A nanobody against a cold-shock protein, change by change

A tryptophan in a loop was the most distinctive residue of this site, a large ring beside strands rich in valine and threonine. The target was a cold-shock protein from Acidimicrobiales, possibly a single domain of it, and the binder was a nanobody. All structures and binding effects described here were inferred by computation, not observed.

Target sequence: METDALLDGVVTSWDDPRGLGEITAADGRTFALQCTDLADGSRTTEAGAAVTFGVRPGHRGRWQAVAVTRR

Starting nanobody: QVQLQESGGGLVQPGGSLRLSCSASGSTFSIYALGWYRQALGKQRELVANIGSDGKTVYIDSVKGRFTISRDNAKNMVYLQMNSLKPEDTAVYFCNAKELTPYGYVGGKQYWGQGTQVTVSS

Co-folded model of the target and the binder:
Amino acid sequence: METDALLDGVVTSWDDPRGLGEITAADGRTFALQCTDLADGSRTTEAGAAVTFGVRPGHRGRWQAVAVTRR
Amino acid sequence: QVQLQESGGGLVQPGGSLRLSCSASGSTFSIYALGWYRQALGKQRELVANIGSDGKTVYIDSVKGRFTISRDNAKNMVYLQMNSLKPEDTAVYFCNAKELTPYGYVGGKQYWGQGTQVTVSS
Repeated sequence: METDALLDGVVTSWDDPRGLGEITAADGRTFALQCTDLADGSRTTEAGAAVTFGVRPGHRGRWQAVAVTRR
Repeated sequence: QVQLQESGGGLVQPGGSLRLSCSASGSTFSIYALGWYRQALGKQRELVANIGSDGKTVYIDSVKGRFTISRDNAKNMVYLQMNSLKPEDTAVYFCNAKELTPYGYVGGKQYWGQGTQVTVSS
């Protein structure tokens, strides 16, 4: 399977206690973000962070961000 | 369904201010996340500011402290107050609305305005 292109986006929601949030891409699409998908292993981020990320299908067909790297 | 119209763009000197407005027809804003995006000539569109249906705001670092997003659900309006404008803020600014789903805004329908030009030049 070909590696999917990376997208640029901004963390638009982050719940640090739960390790969950959302990333919004330049085209307005929003993707689920889990702390375990932060590429630096820190398991934390913040709203407003600029990121690059890949996407994969998530639970029940929802798209999820993966390999999330701060820009 | 939802139609968005931006206004308030124009030419302004560095250090100046503009207030962008976006009005909706066809539905109410109260269930939407609202955002402002911009696209400079030759560059990719980028999110500038977002405001959730709960009123929480998010800004990119380059505009924090200078730009303020706000919403008026009764008037179906979202605003972007832009202060201390810089030449690098020059872009077409787009309004965006995104529906809330049971999973937040993931997979929600979105709607775009046609854009309004902001030019910051001496």

Numbering runs sequentially along each chain, without an antibody scheme. At the start, the nanobody's framework and its second binding loop, CDR2, covered the target's Val10, Thr12 and Ala47. Its third loop, CDR3, lay along the target's Glu22 and the stretch from Asp27 to Ala32. Each variant was made from the parent sequence, meaning the best design so far, and compared with it.

The first variant changed Tyr103 to Asn in CDR3, and predicted affinity turned out essentially unchanged. The tyrosine had rested against the target's Arg62, whereas the shorter asparagine only grazed the target's Glu22. The ring's contact therefore seemed dispensable. The parent sequence stayed.

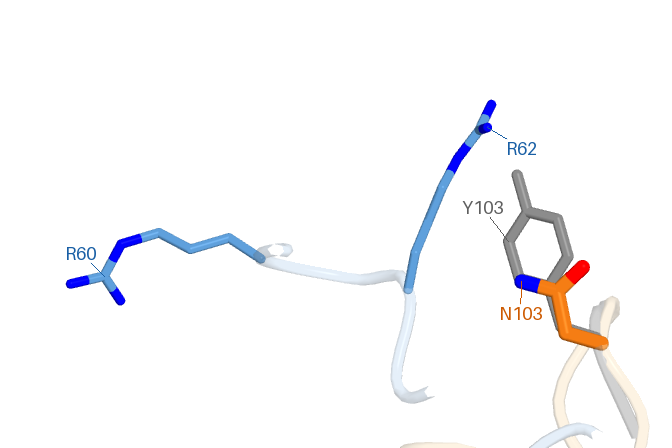
Tyr103 to Asn near the target's Arg60 and Arg62, with the old side chain gray, the new one orange and target residues blue. Each close-up shows one of several predicted models, with close polar atoms joined by dashes; the text counts only contacts that most of the models share.

For Tyr32 to Leu, Asn50 to Tyr and Gln110 to Tyr together, the predicted binding outlook was positive. Position 32, in CDR1, had no lasting target contact either way, and position 50, in CDR2, stayed against the target's Thr12. In CDR3, Gln110 had hydrogen-bonded to the backbone of the target's Asp27 and touched Gly28; tyrosine gave up that bond and covered Gly28 and Arg29. The binder's Gly107 gained a backbone-to-backbone hydrogen bond with the target's Thr30, while Tyr105 and Val106 lost contact with that threonine. Broader packing may have helped, but no single change could be credited. This became the parent sequence.

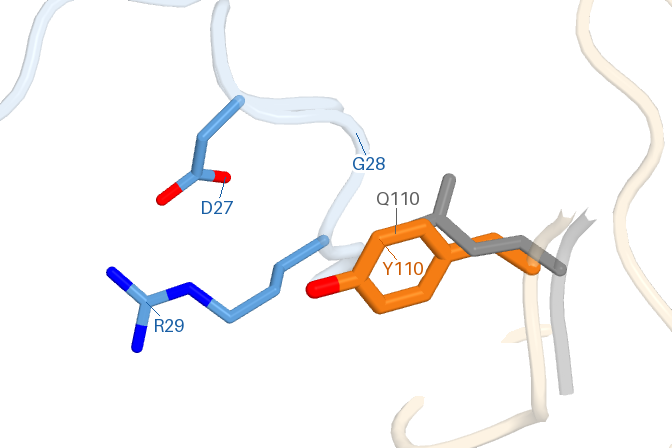
Gln110 to Tyr beside the target's Asp27, Gly28 and Arg29.

Changing Gly107 to Phe left the binder's predicted hold far looser, and no reliable complex emerged. Glycine had brought the CDR3 backbone close enough to bond with the target's Thr30. A bulky ring probably could not fit there, or the loop needed backbone angles that glycine adopts most easily. The change was dropped.

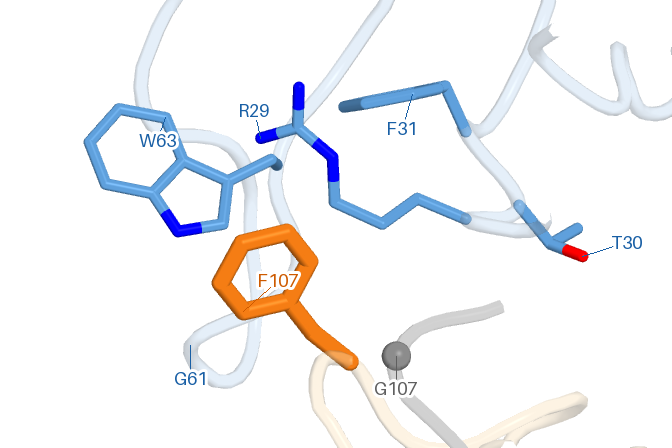
Gly107 to Phe among the target's Arg29, Thr30, Phe31 and Trp63.

For Tyr105 to Lys, the model indicated severely impaired binding and could not place the binder with confidence. The tyrosine's backbone had hydrogen-bonded to the target's Glu22. Lysine could in principle do the same, so that contact did not explain the loss. Perhaps the ring supported CDR3, or the nearby target arginines disfavored a positive charge. Tyr105 stayed.

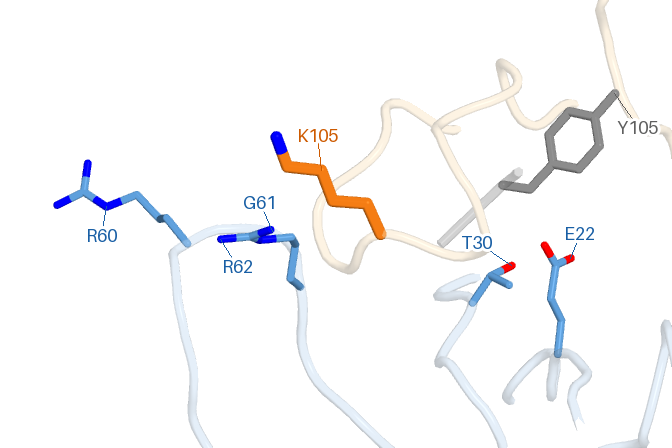
Tyr105 to Lys, laid onto the parent's pose, near the target's Glu22, Thr30, Arg60 and Arg62.

With Tyr110 to Ile, predicted binding came out about equal to the parent's. Isoleucine covered the target's Gly28 and Arg29 as tyrosine had, suggesting that an aromatic ring was unnecessary. The binder's Lys98 gained a hydrogen bond to the target's Thr30, while Gly107 lost its own. The change was not kept.

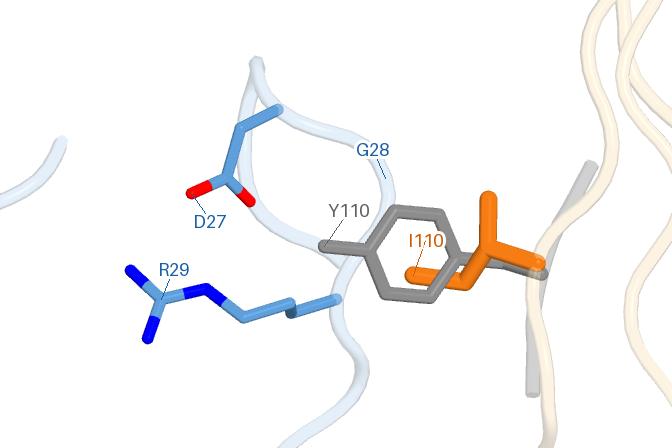
Tyr110 to Ile beside the target's Asp27, Gly28 and Arg29.

Predicted affinity after Tyr110 to Leu turned out higher. The contacts matched those seen with isoleucine, including the exchange of hydrogen bonds at the target's Thr30, so they did not explain the difference. Leucine branches farther from the backbone and may have settled more easily over the target's Gly28 and the aliphatic stem of Arg29. Leu110 entered the parent sequence.

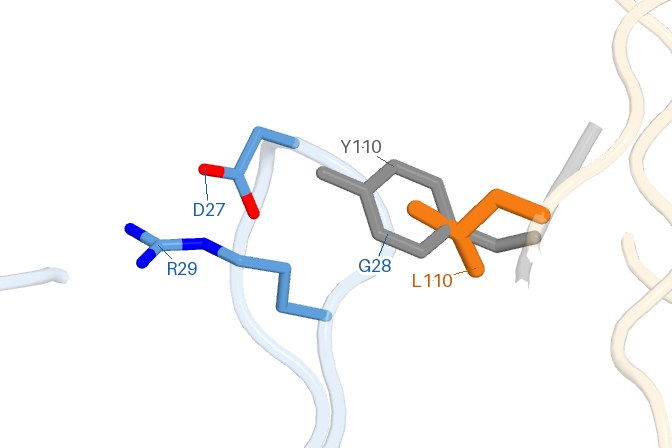
Tyr110 to Leu beside the target's Asp27, Gly28 and Arg29.

For Thr57 to Ala, Tyr103 to Asn and Leu110 to Tyr, the predicted outlook was strongly negative, with no dependable binding pose. Thr57, in CDR2, had made no persistent target contact, while Tyr103 had touched the target's Arg62 and Leu110 its Gly28 and Arg29. Undoing the leucine plausibly contributed, but did not obviously account for so large a loss. None was kept.

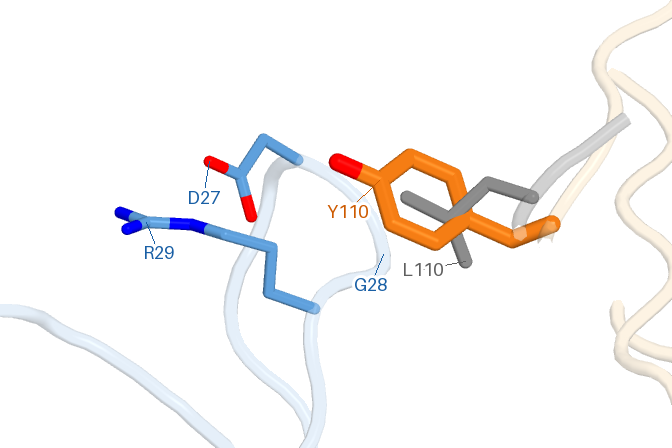
Leu110 to Tyr, one of this variant's changes, beside the target's Asp27, Gly28 and Arg29.

Tyr103 to Asn with Leu110 to Tyr left the modelled hold looser than the parent's. Asn103 only brushed the target's Glu22 and Arg62, and Tyr110 still covered Gly28 and Arg29. The target's Thr30 bonded to the binder's Gly107 again instead of Lys98. Since Asn103 had earlier been neutral, losing leucine was the likelier cause. The parent sequence stood.

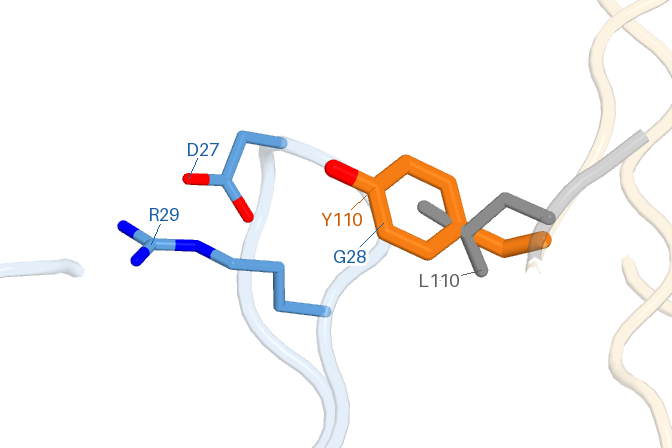
Leu110 to Tyr over the target's Asp27, Gly28 and Arg29.

For Thr57 to Ala with Leu110 to Tyr, the model indicated greatly impaired binding. Position 57 remained out of steady contact, and Tyr110 lay on the target's Gly28 and Arg29. This time the binder's Lys98 lost its bond to the target's Thr30 without Gly107 gaining one, an uncompensated loss that may have deepened the decline. Both changes were discarded.

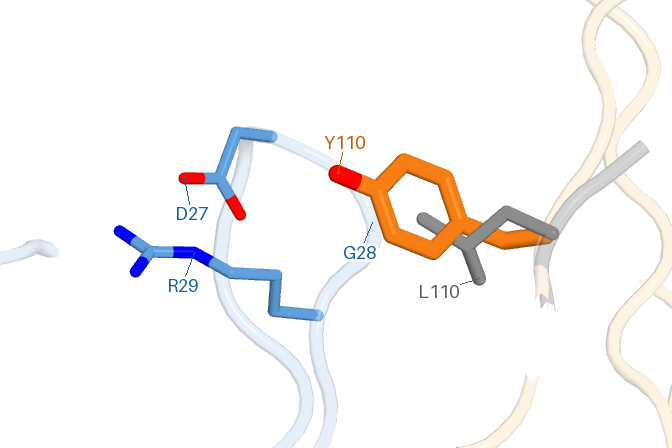
Leu110 to Tyr next to the target's Asp27, Gly28 and Arg29.

With Tyr50 to Ile, Lys98 to His and Leu110 to Val, predicted binding came out far weaker, and the pose was uncertain. Lys98, in CDR3, had hydrogen-bonded to the target's Thr30 and the backbone of Gly28, which the shorter histidine might not reach. Isoleucine and valine also offered less surface to the target's Thr12 and Arg29, respectively, so blame could not be assigned. The variant was set aside.

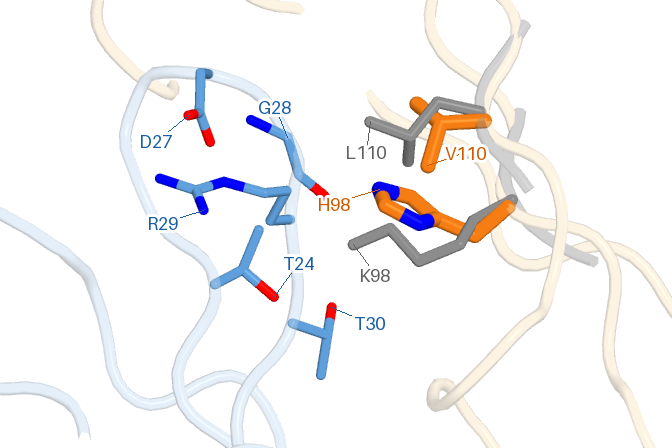
Lys98 to His and Leu110 to Val, laid onto the parent's pose, near the target's Gly28, Arg29 and Thr30.

Predicted affinity following Val106 to Pro and Leu110 to Phe turned out much lower, with no convincing complex. Val106 had nestled among the target's Glu22, Phe31 and Ala32. Proline restricts the backbone and could have distorted this part of CDR3, although phenylalanine's effect over the target's Gly28 and Arg29 was not separated. Neither was retained.

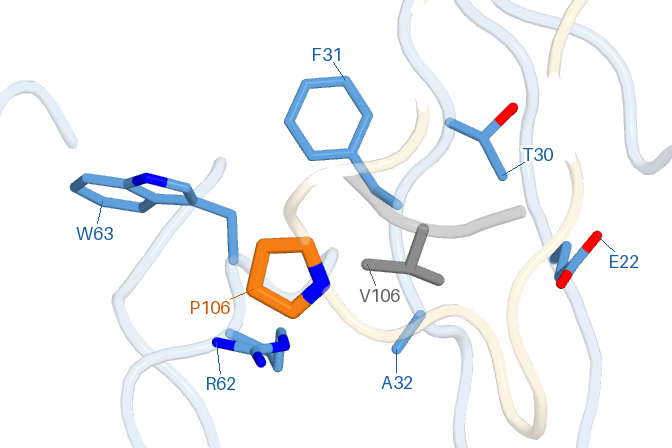
Val106 to Pro, laid onto the parent's pose, near the target's Glu22, Phe31, Ala32 and Trp63.

The computed outlook for Tyr103 to Val, Gly104 to Trp and Tyr105 to Met was sharply negative, and the binder found no trustworthy position. These CDR3 residues had respectively touched the target's Arg62, skimmed Glu22 and bonded to Glu22 through the backbone. Tryptophan may have crowded the loop, and losing Tyr105 had already been costly once. The parent sequence was unchanged.

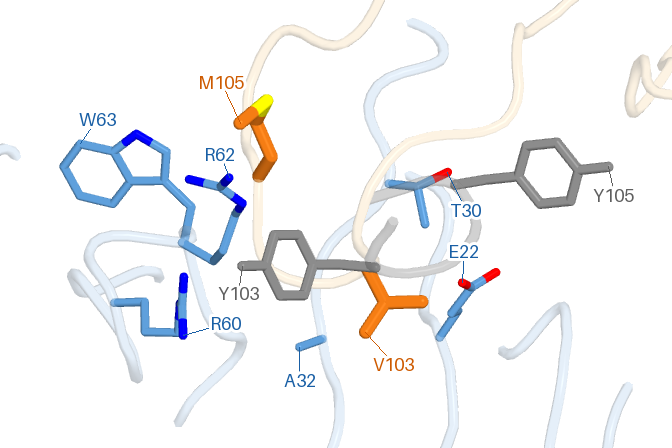
Tyr103 to Val and Tyr105 to Met, laid onto the parent's pose, near the target's Glu22, Arg60 and Arg62.

Leu100 to Pro with Leu110 to Tyr left the predicted hold about as it was. Position 100, in CDR3, had no steady target contact in either form. Tyr110 covered the target's Gly28 and Arg29, and Gly107 regained its bond to the target's Thr30 as Lys98 drew away from it. Because tyrosine alone was predicted to be inferior to leucine, proline may have compensated by stiffening the loop. The pair was not adopted.

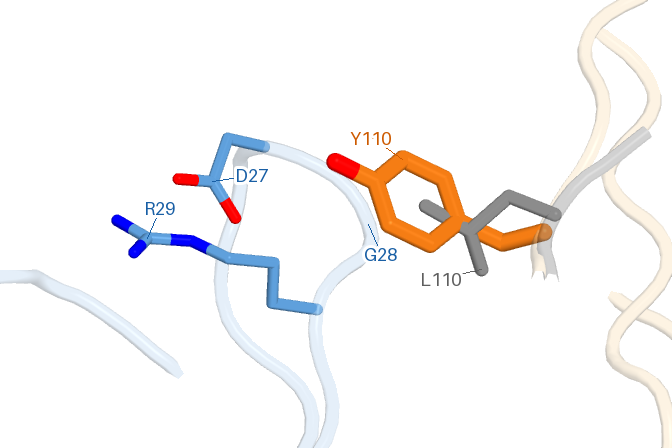
Leu110 to Tyr alongside the target's Asp27, Gly28 and Arg29.

For Tyr50 to Asn, Gly107 to Ser and Leu110 to Gln, the model indicated heavily impaired binding. The binder shifted, leaving Asn50 off the target's Thr12 and Ser107 off Thr30. Gln110 recovered its bond to the target's Asp27 backbone, but Lys98, Tyr103 and Tyr105 lost their links to the target's Thr30, Arg62 and Glu22, respectively. Even a small side chain at 107 may have been disruptive, though it was not tested alone. The parent sequence remained.

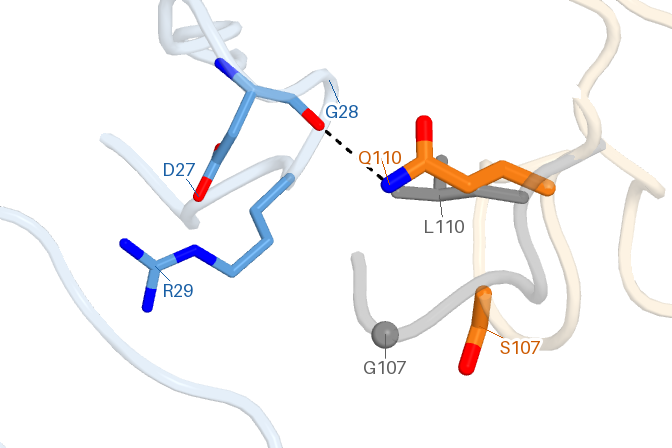
Leu110 to Gln and Gly107 to Ser, with the target's Asp27, Gly28 and Arg29.

With Val58 to Phe and Gly107 to Tyr, predicted binding came out much weaker, without a credible pose. Val58, in CDR2, had fitted against the target's Thr12 and Ala47, and Gly107 had lightly touched Thr30. The earlier result with a ring at 107 could explain this one, leaving Phe58's own effect unknown. Both were dropped.

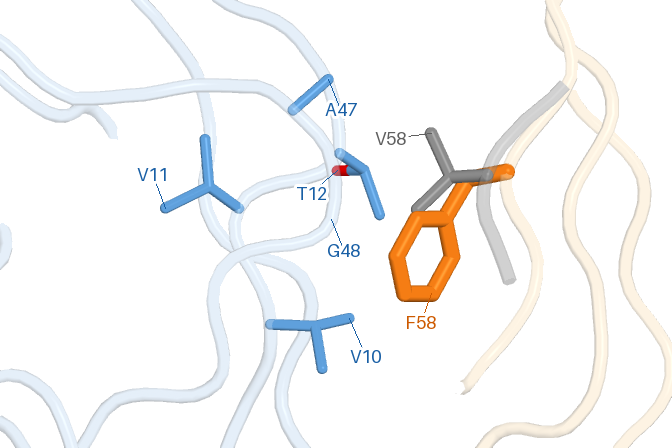
Val58 to Phe near the target's Val10, Thr12 and Ala47.

Predicted affinity following Thr57 to Ala alone turned out about the same. Neither residue made lasting contact with the target. The large losses when Ala57 accompanied Tyr110 thus seemed to depend on the combination. Thr57 was retained.

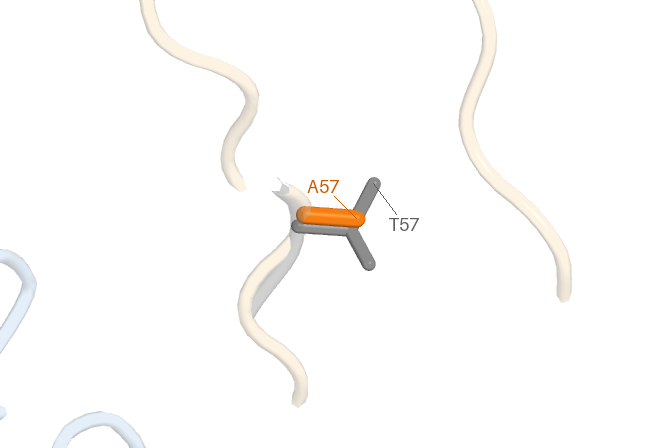
Thr57 to Ala, with no target residue close enough to be drawn.

For Leu100 to Pro with Tyr103 to Asn, the predicted outlook was positive. Pro100 made no steady target contact, and Asn103 left the target's Arg62 to brush Glu22 and Ala32. The binder's Gly107 regained its backbone bond to the target's Thr30, now while Lys98 kept its own. Proline may have shaped CDR3 to allow both, although it was never tested alone. This became the parent sequence.

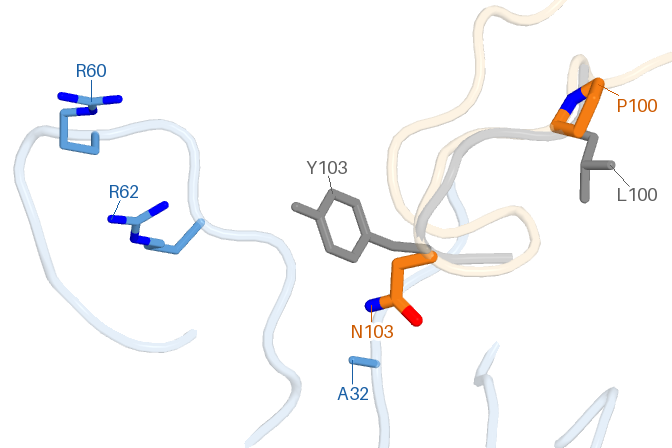
Leu100 to Pro and Tyr103 to Asn, with the target's Ala32, Arg60 and Arg62.

That variant was the best overall, with a confidently modelled interface and far better predicted binding than the start. It carried Leu32, Tyr50, Pro100, Asn103 and Leu110.

Final nanobody: QVQLQESGGGLVQPGGSLRLSCSASGSTFSILALGWYRQALGKQRELVAYIGSDGKTVYIDSVKGRFTISRDNAKNMVYLQMNSLKPEDTAVYFCNAKEPTPNGYVGGKLYWGQGTQVTVSS

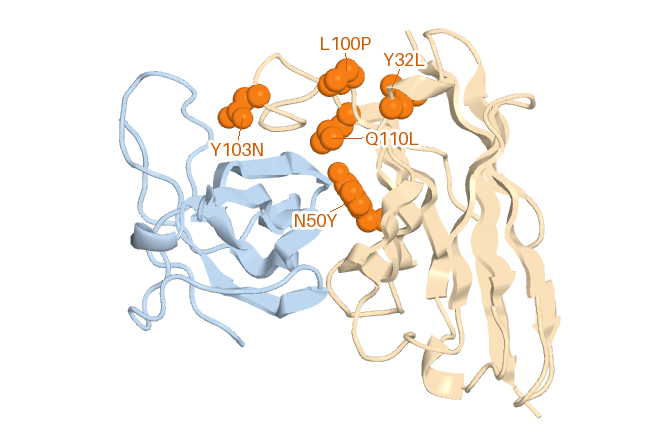
The final complex, with the target pale blue, the binder pale orange and side chains differing from the start as orange spheres.

The predictions favored a binder whose CDR3 closely followed the target's strand around Thr30. That meant a long hydrogen-bond donor, Lys98, reaching the target's Gly28 and Thr30, and Gly107 pairing with the Thr30 backbone. It also meant aromatic Tyr105 by the target's Glu22, compact Val106 against its Phe31, Ala32 and Trp63, and leucine at 110 over its Gly28 and Arg29. Pro100 with Asn103 appeared to suit this arrangement.

Elsewhere, the favored design laid the binder's Tyr50 and Val58 on the target's Thr12 and framework Leu47 on Val10, while framework Tyr37, Gln44 and Trp112 met the target's turn from Ala26 to Gly28. The predictions argued most clearly against bulk at 107 and lysine at 105. Replacing Lys98, Gly104 or Val106 also looked risky, though each was tried only alongside other changes.